# Fitting a helical minibinder to thymidylate kinase

The surface covered by this minibinder, on thymidylate kinase from Eubacteriales, is a stretch of helices and loops where leucines and phenylalanines lie among charged side chains. The binder laid two helices across it.

Target sequence: MKNGKFITFEGTDGSGKTTQIKLLEEYLKNKGYEVVLSREPGGTKVSELIRDLILDPANTEIDPLTEMILYAASRAQHIAQIIKPSIEAGKIVICDRFVDSSYAYQGFGRGIDLRLIADVNRVAIDGISPDITFFLDIDPETAIKRRINATGADRIEQEKLDFHKRVYEGYKKMSLLFPDRIMTIDAEKPMDEISSQINEYIDTIL

Starting binder: RKLRKLSPEELDELQAEYDRKRAKFNRAFEKWDALFDDGTVTKEDTEEFRAVWKEANDLGDYMLENHEQFN

Predicted starting complex, target first:
């Protein structure tokens, strides 16, 4: 039986994932757990180089299928080097985005066949699935305002509001399809209320 | 679902099953997605599509675990 846990956070940019991840890390460390924070795309040297390639606004020629595969490649390295070894060592991994982002952005957002996304990522994830996923649910207009205040644009974030609405609806669809794993959190609530709700869910799987 | 050597006929049948389940998945998704977007999707519709998704994933997992049969 593995002692580690794999926790993922999902949602559009501006949903508060970074803040909640840091609060959860602190909570778990105070309970005596070893915690590894990571993100996708990224989390390793190679995966961060792939992230740079994907998110550079100058790379306008990237085909949607290529983009999906690059995310999966970043994920495969991240799984092999960080996620899987950490879980096997009994650590808790908290990851900002994972395979659900591929369904939301490349699937529902760009229209890539969900079966294809699943099949490609089946190889990349090497049998690793999140024990729990938190979908930070905030309407797209509010999320855009938060993103503008926090960070600049990248290639994905430069697309029209219609794309971001499809992504948001995609997360809503995913949460209905995987209700035992994906917990929807009302991200418009105060920060400490969101954190308390997340801690309650986490306590049920520790 | 333990490994065993599959005959050429069994491999052909597995590929055909994969193709059928992919087509079934895509049809079920298109139906479910349209009902969701239309605001008429029911709990029963969602459970039906979830079952189709599970079937496709189970086959995909089996094939990946036994991939040496396809080399």
């Amino acid at each position: 039986m593995k002692n580690g846990k794999f926790i993922t956070f999902e949602g559009t940019d501006g949903s508060g994932k970074t803040t909640q991840i840091k609060l959860l890390e602190e909570y778990l460390k105070n309970k005596g757990y070893e915690v590894v924070l990571s993100r996708e795309p990224g989390g390793t040297k190679v995966s961060e180089l792939i992230r740079d390639l994907i998110l550079d606004p100058a790379n306008t020629e990237i085909d949607p299928l290529t983009e999906m595969i690059l995310y999966a490649a970043s994920r495969a390295q991240h799984i092999a080097q960080i996620i899987k070894p950490s879980i096997e060592a009994g650590k808790i991994v908290i990851c900002d985005r994972f395979v659900d982002s591929s369904y939301a952005y490349q699937g529902f957002g760009r229209g890539i066949d969900l079966r294809l996304i699943a099949d490609v990522n089946r190889v990349a994830i090497d049998g690793i699935s999140p024990d729990i996923t938190f979908f930070l649910d905030i309407d797209p207009e509010t999320a855009i305002k938060r993103r503008i205040n926090a960070t600049g644009a990248d290639r994905i974030e430069q697309e029209k509001l219609d794309f971001h609405k499809r992504v948001y609806e995609g997360y809503k669809k995913m949460s209905l399809l995987f209700p035992d794993r994906i917990m929807t959190i009302d991200a418009e609530k105060p920060m400490d209320e969101i954190s308390s709700q997340i801690n309650e869910y986490i306590d049920t799987i520790l | 679902r333990k490994l065993r050597k599959l005959s050429p006929e069994e491999l052909d049948e597995l590929q055909a099953e994969y193709d059928r389940k992919r087509a079934k998945f895509n049809r079920a998704f298109e139906k479910w997605d349209a009902l969701f977007d239309d605001g008429t999707v029911t709990k029963e519709d969602t459970e039906e599509f979830r079952a189709v998704w599970k079937e496709a994933n189970d086959l995909g997992d089996y094939m990946l675990e036994n991939h040496e049969q396809f080399n």

All structures and binding effects described here were computed, and none was measured. Each mutant was compared with the parent sequence, meaning the best design up to that point. The binder has 71 residues, and every target residue named below has a higher number.

## The hydrophobic patch and its border

The first mutant combined phenylalanine 29 to aspartate with arginine 50 to tryptophan. Phe29, on the binder's first helix, had rested against the target's Phe108 and Leu114. Arg50, on the second, had touched Leu177 and Pro179 and hydrogen-bonded to the Leu177 backbone. The modelled interaction became far weaker, with no reliable placement of the binder. Burying a charge among hydrophobic residues was probably costly, though either change could have contributed.

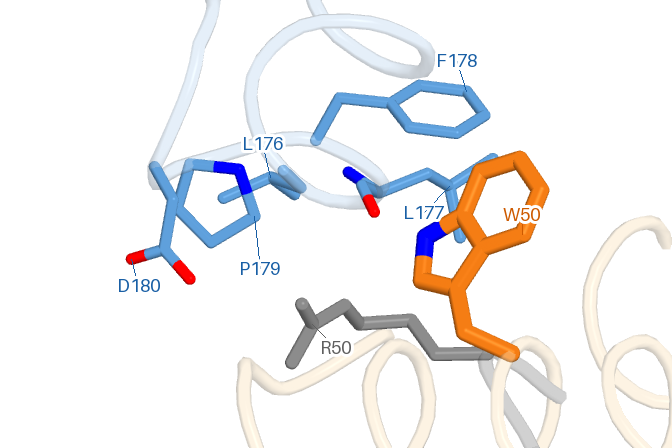
Arginine 50 to tryptophan, overlaid on the parent's pose near Leu177 and Pro179, with the old side chain gray, the new one orange and target residues blue. In every panel, a dashed line is a polar contact in that particular model; the description keeps to bonds found in a majority of the models.

Leucine 64 to tyrosine altered a second-helix contact with the target's Arg122 and Val123. The predicted interaction grew stronger, and this became the parent sequence. Tyr64 kept both contacts and added a hydrogen bond to Asp126, suggesting that a ring with a polar tip suits this partly charged border.

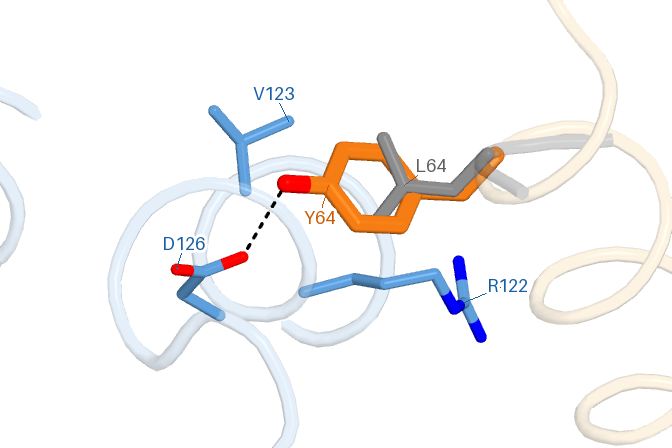
Leucine 64 to tyrosine, beside the target's Arg122, Val123 and Asp126.

Tryptophan 53 to isoleucine came with alanine 56 to isoleucine, both on the second helix. Trp53 had touched Tyr103, Leu114, Met174, Leu177 and Phe178, while Ala56 met Arg115. Together the changes strengthened the modelled interaction, and both were carried forward.

Ile53 touched only Leu177 and Phe178, and Ile56 stayed against Arg115. Elsewhere, Tyr18 gained packing against Asp119, and salt bridges formed from Arg22 to Asp119 and Arg50 to Asp180, while Thr46 left Leu176. The pair may have let the helices settle more favorably, but neither change could be credited alone.

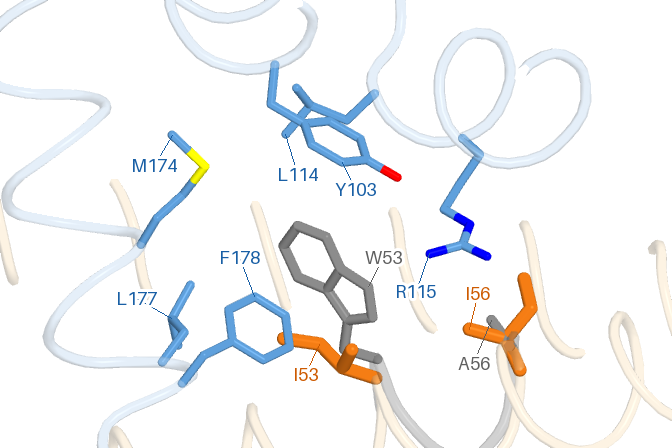
Tryptophan 53 and alanine 56 to isoleucine, with target residues including Arg115, Leu177 and Phe178.

Next, isoleucine 53 to tyrosine put a ring where the binder met Leu177 and Phe178. The computed interaction was much weaker. Tyr53 kept only Phe178, and Arg50 lost Pro179, although Thr46 and Asn57 gained contacts. Since the larger tryptophan had fitted here, tyrosine's shape or hydroxyl was a likelier problem than its size.

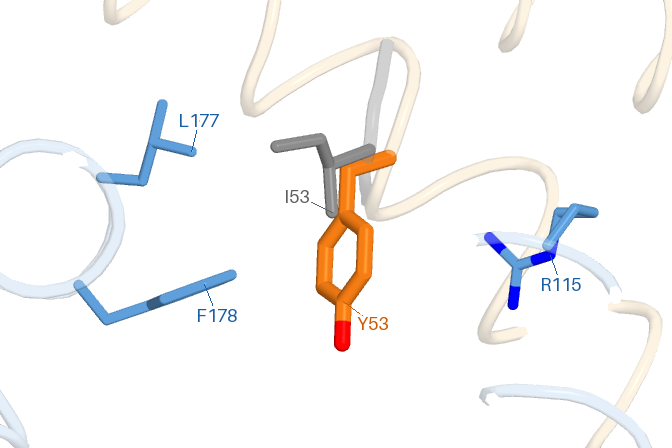
Isoleucine 53 to tyrosine, near the target's Arg115, Leu177 and Phe178.

Phenylalanine 49 to tryptophan enlarged another second-helix residue lying against Leu177. This weakened the modelled interaction sharply and left the binding geometry uncertain. The space beside Leu177 may have been too tight for a double ring.

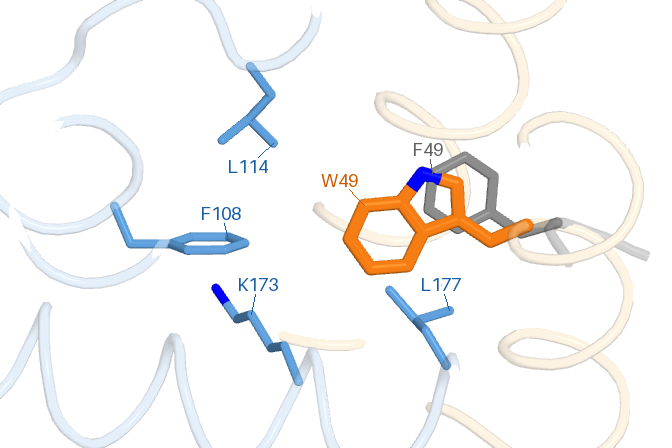
Phenylalanine 49 to tryptophan, overlaid on the parent's pose near the target's Phe108, Leu114, Lys173 and Leu177.

## Around the target's Lys173

On the first helix, phenylalanine 36 to tyrosine added a hydroxyl to a ring touching Lys173 and Leu176. The predicted interaction was about as strong as before, so the parent sequence stayed. Tyr36 preserved the packing and hydrogen-bonded to Glu169, perhaps gaining little because that bond replaced bonds to water.

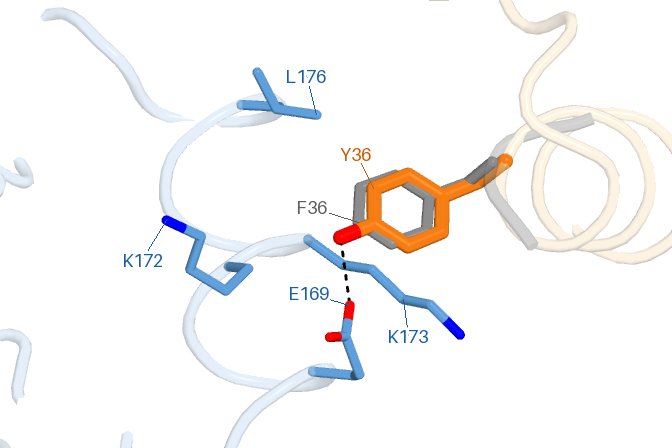
Phenylalanine 36 to tyrosine, with the target's Glu169, Lys173 and Leu176.

Aspartate 33 to asparagine neutralized a residue that had formed a salt bridge with Lys173. Modelled strength hardly moved, and the change was not kept. Asn33 hydrogen-bonded to the same lysine, apparently an adequate substitute.

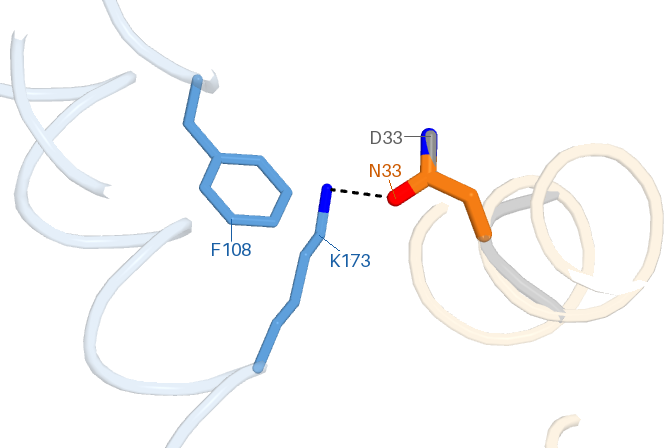
Aspartate 33 to asparagine, near the target's Phe108 and Lys173.

One turn along, aspartate 37 to threonine replaced the binder's other salt-bridge partner for Lys173. The computed interaction again held steady, leaving the parent sequence in place. Thr37 made no lasting target contact, so Asp33 may have been enough to satisfy the lysine.

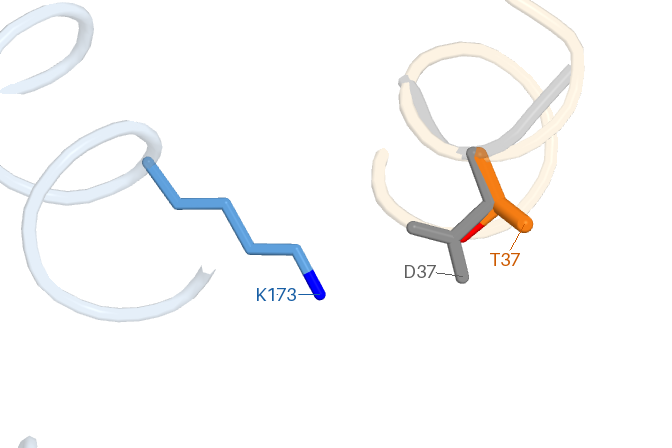
Aspartate 37 to threonine, beside the target's Lys173.

## Along the target's Arg115 to Asp126 stretch

Phenylalanine 49 to histidine was paired with isoleucine 56 to leucine, at positions touching Leu177 and Arg115 respectively. A far weaker modelled interaction resulted. Both new residues kept those partners, so the contacts did not explain the drop. Histidine's polarity or leucine's different branching could have been responsible.

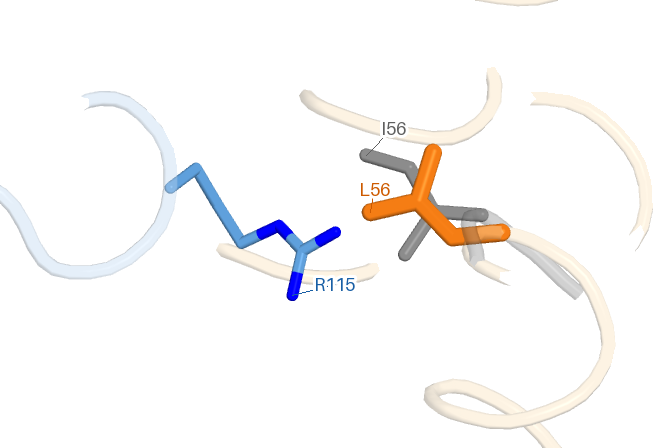
Isoleucine 56 to leucine, beside the target's Arg115.

Arginine 22 to serine shortened a first-helix residue that had lain against Arg115 and formed salt bridges with Asp113 and Asp119. The predicted interaction was essentially unchanged, and Arg22 was retained. Ser22 only grazed Arg115. The bridges may have earned little, given the cost of holding a flexible, positive side chain beside another arginine.

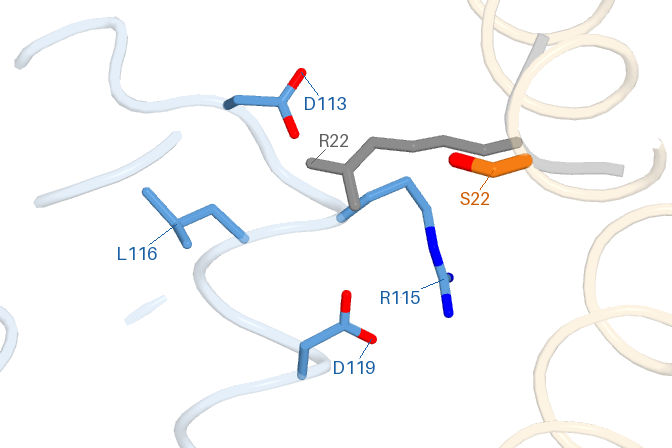
Arginine 22 to serine, with the target's Asp113, Arg115 and Asp119.

Glutamate 68 to lysine reversed a charge late in the second helix, at a position with no persistent target contact. The modelled interaction got stronger, and Lys68 joined the parent sequence. It formed a salt bridge with Asp126, which presumably outweighed two new approaches between like charges: Lys68 to the target's Lys84, and the binder's Glu65 to Asp126.

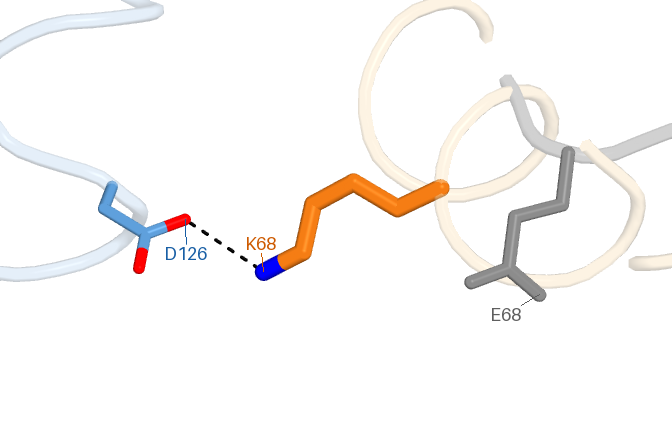
Glutamate 68 to lysine near the target's Asp126, with the old binder overlaid on the new pose.

## The middle of the binder's second helix

Arginine 50 to tryptophan was then made alone. The arginine had touched Leu177 and Pro179, bonded to the Leu177 backbone and paired with Asp180. The computed interaction weakened. Trp50 traded all of this for packing against Phe178, probably a poor exchange. This milder loss hinted that Asp29 had contributed in the first mutant, although the parent sequences differed.

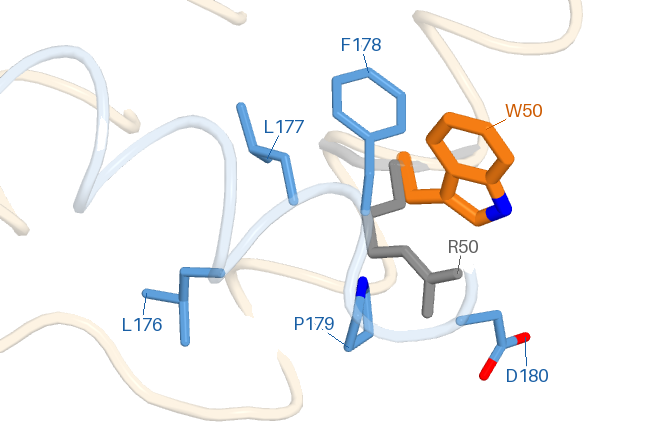
Arginine 50 to tryptophan, beside target residues Leu176 through Asp180.

Isoleucine 56 to tyrosine enlarged a side chain resting on Arg115. The predicted interaction came out weaker. Tyr56 kept that contact and hydrogen-bonded to Asp119, and Tyr18 gained a bond to Arg122. However, Asn57 lost its bond to Arg115, which now lay close to the positive charge of Arg22. The ring may have disturbed the arrangement around Arg115.

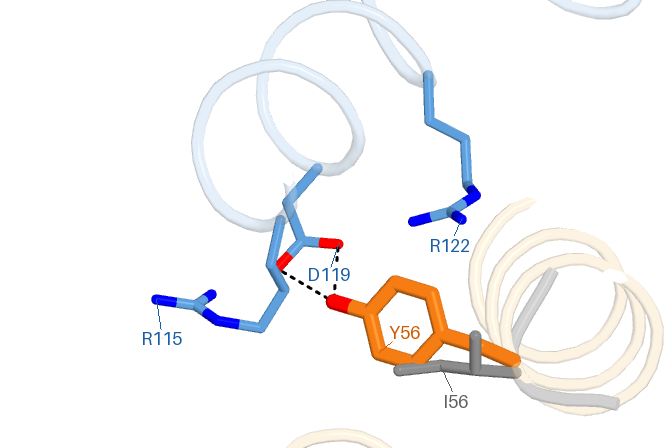
Isoleucine 56 to tyrosine, with the target's Arg115, Asp119 and Arg122.

With isoleucine 53 to arginine, a charged side chain replaced the one touching Leu177 and Phe178. The modelled interaction was greatly weakened, and no dependable bound arrangement emerged. These nonpolar neighbors likely could not compensate arginine for leaving water.

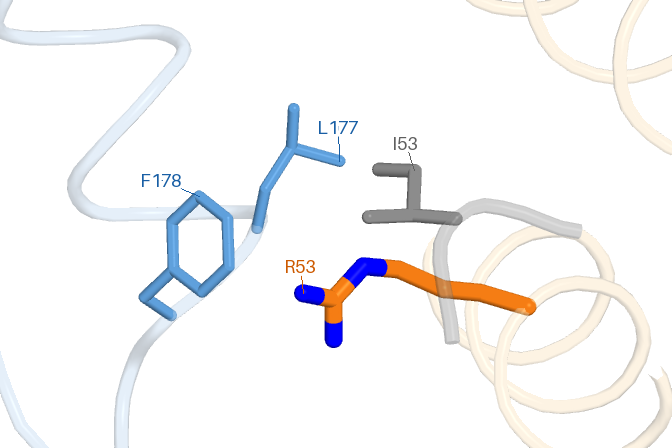
Isoleucine 53 to arginine, near the target's Leu177 and Phe178.

## Across the face of both helices

Phenylalanine 29 to glutamate accompanied glycine 60 to lysine. Phe29 had sat against Phe108 and Leu114, whereas Gly60, on the second helix, only brushed Arg122. The computed interaction became much weaker, and the binder could not be placed with confidence. An acid on the hydrophobic patch was again a plausible cause, but Lys60 might also have repelled Arg122.

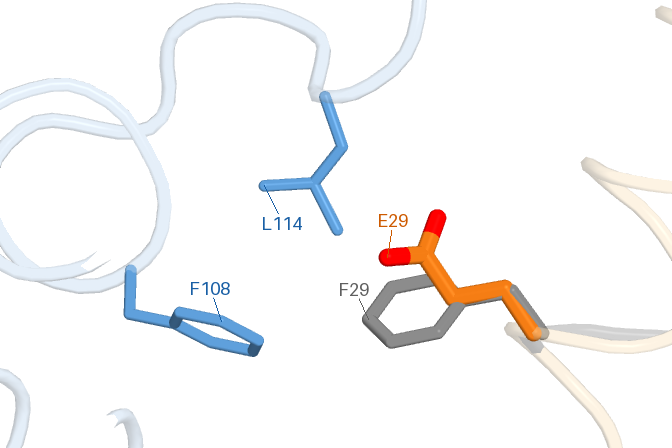
Phenylalanine 29 to glutamate, overlaid on the parent's pose beside the target's Phe108 and Leu114.

Another mutant joined aspartate 37 to glutamate with isoleucine 56 to valine, altering a salt bridge to Lys173 and a contact with Arg115. Predicted strength stayed about level, and neither change was adopted. Both contacts survived, while Tyr18 gained a hydrogen bond to Arg115 and Phe25 reached Leu114. The similar side chains seemed to do the same jobs.

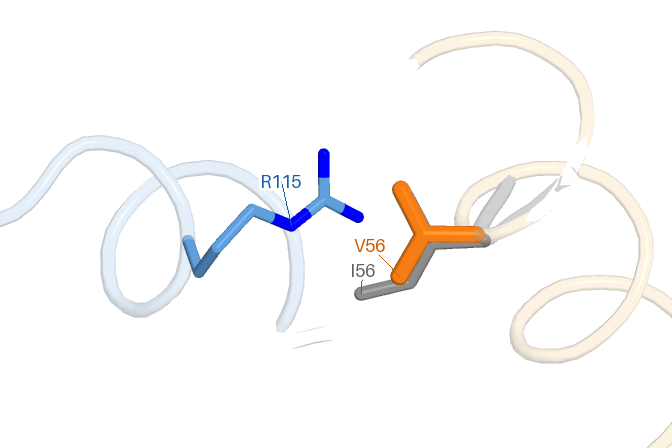
Isoleucine 56 to valine, beside the target's Arg115.

Tyrosine 18 to alanine was combined with arginine 50 to leucine. Tyr18, on the first helix, had touched and hydrogen-bonded to Asp119, and Arg50 had engaged Leu177, Pro179 and Asp180. The modelled interaction weakened severely. Ala18 had no stable contact, Leu50 kept only packing against Leu177, and the binder shifted. Ile53 lost both its partners, and Tyr64 its packing against Asp126. Removing polar anchors from both helices may have let them slide.

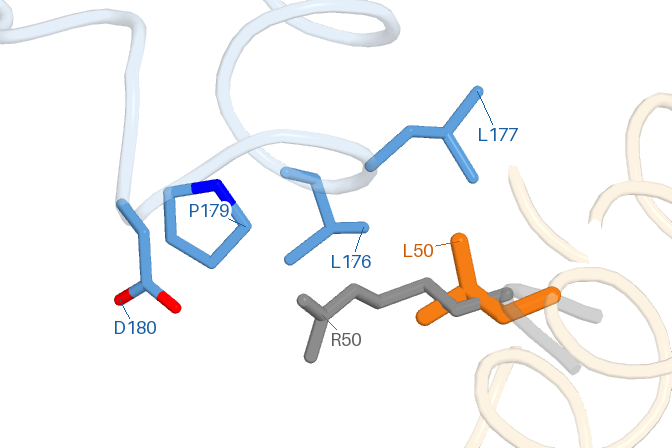
Arginine 50 to leucine, near the target's Leu177, Pro179 and Asp180.

Tryptophan 32 to glutamine replaced a first-helix ring spanning Lys173, Leu176 and Leu177. The predicted interaction was far weaker, with no convincing bound position. The smaller, polar glutamine probably could not cover the same nonpolar surface.

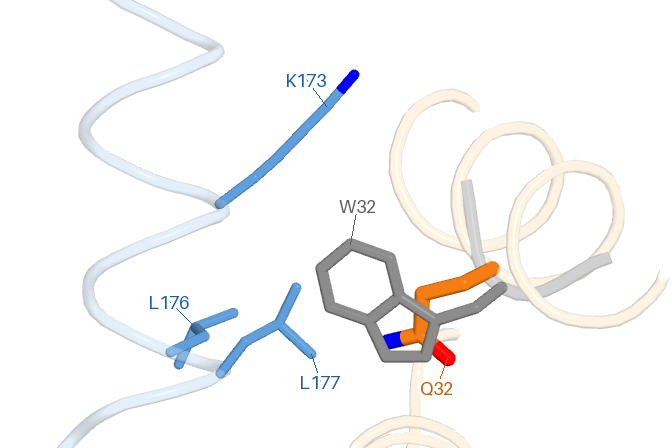
Tryptophan 32 to glutamine, overlaid on the parent's pose near the target's Lys173, Leu176 and Leu177.

## The whole interface

The best design carried leucine 64 to tyrosine, tryptophan 53 to isoleucine, alanine 56 to isoleucine and glutamate 68 to lysine. Its modelled interaction was far stronger than the starting binder's, and its interface was predicted with confidence.

Final binder: RKLRKLSPEELDELQAEYDRKRAKFNRAFEKWDALFDDGTVTKEDTEEFRAVIKEINDLGDYMYENHKQFN

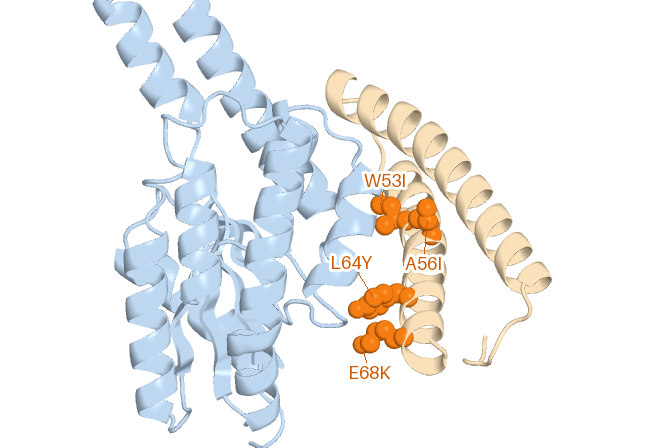
The final complex, with the target pale blue, the binder pale orange and side chains that differ from the start as orange spheres.

The predictions favored hydrophobic cover for the target's Phe108, Leu114 and Leu176 through Phe178: tryptophan at binder position 32, phenylalanine at 49 and isoleucine at 53. Phe29 probably belonged in this group, though it was only changed in pairs. Polar or charged replacements here, and extra bulk at 49, were the things to avoid.

Around that core, they favored arginine at 50 for the Leu177 backbone and Asp180, and a compact branched residue at 56 over tyrosine. Tyrosine at 64 and lysine at 68, both reaching Asp126, each improved predicted binding, while Tyr18's contribution was never isolated. Positions 22, 33, 36 and 37 tolerated the changes tried and appeared to offer the most freedom.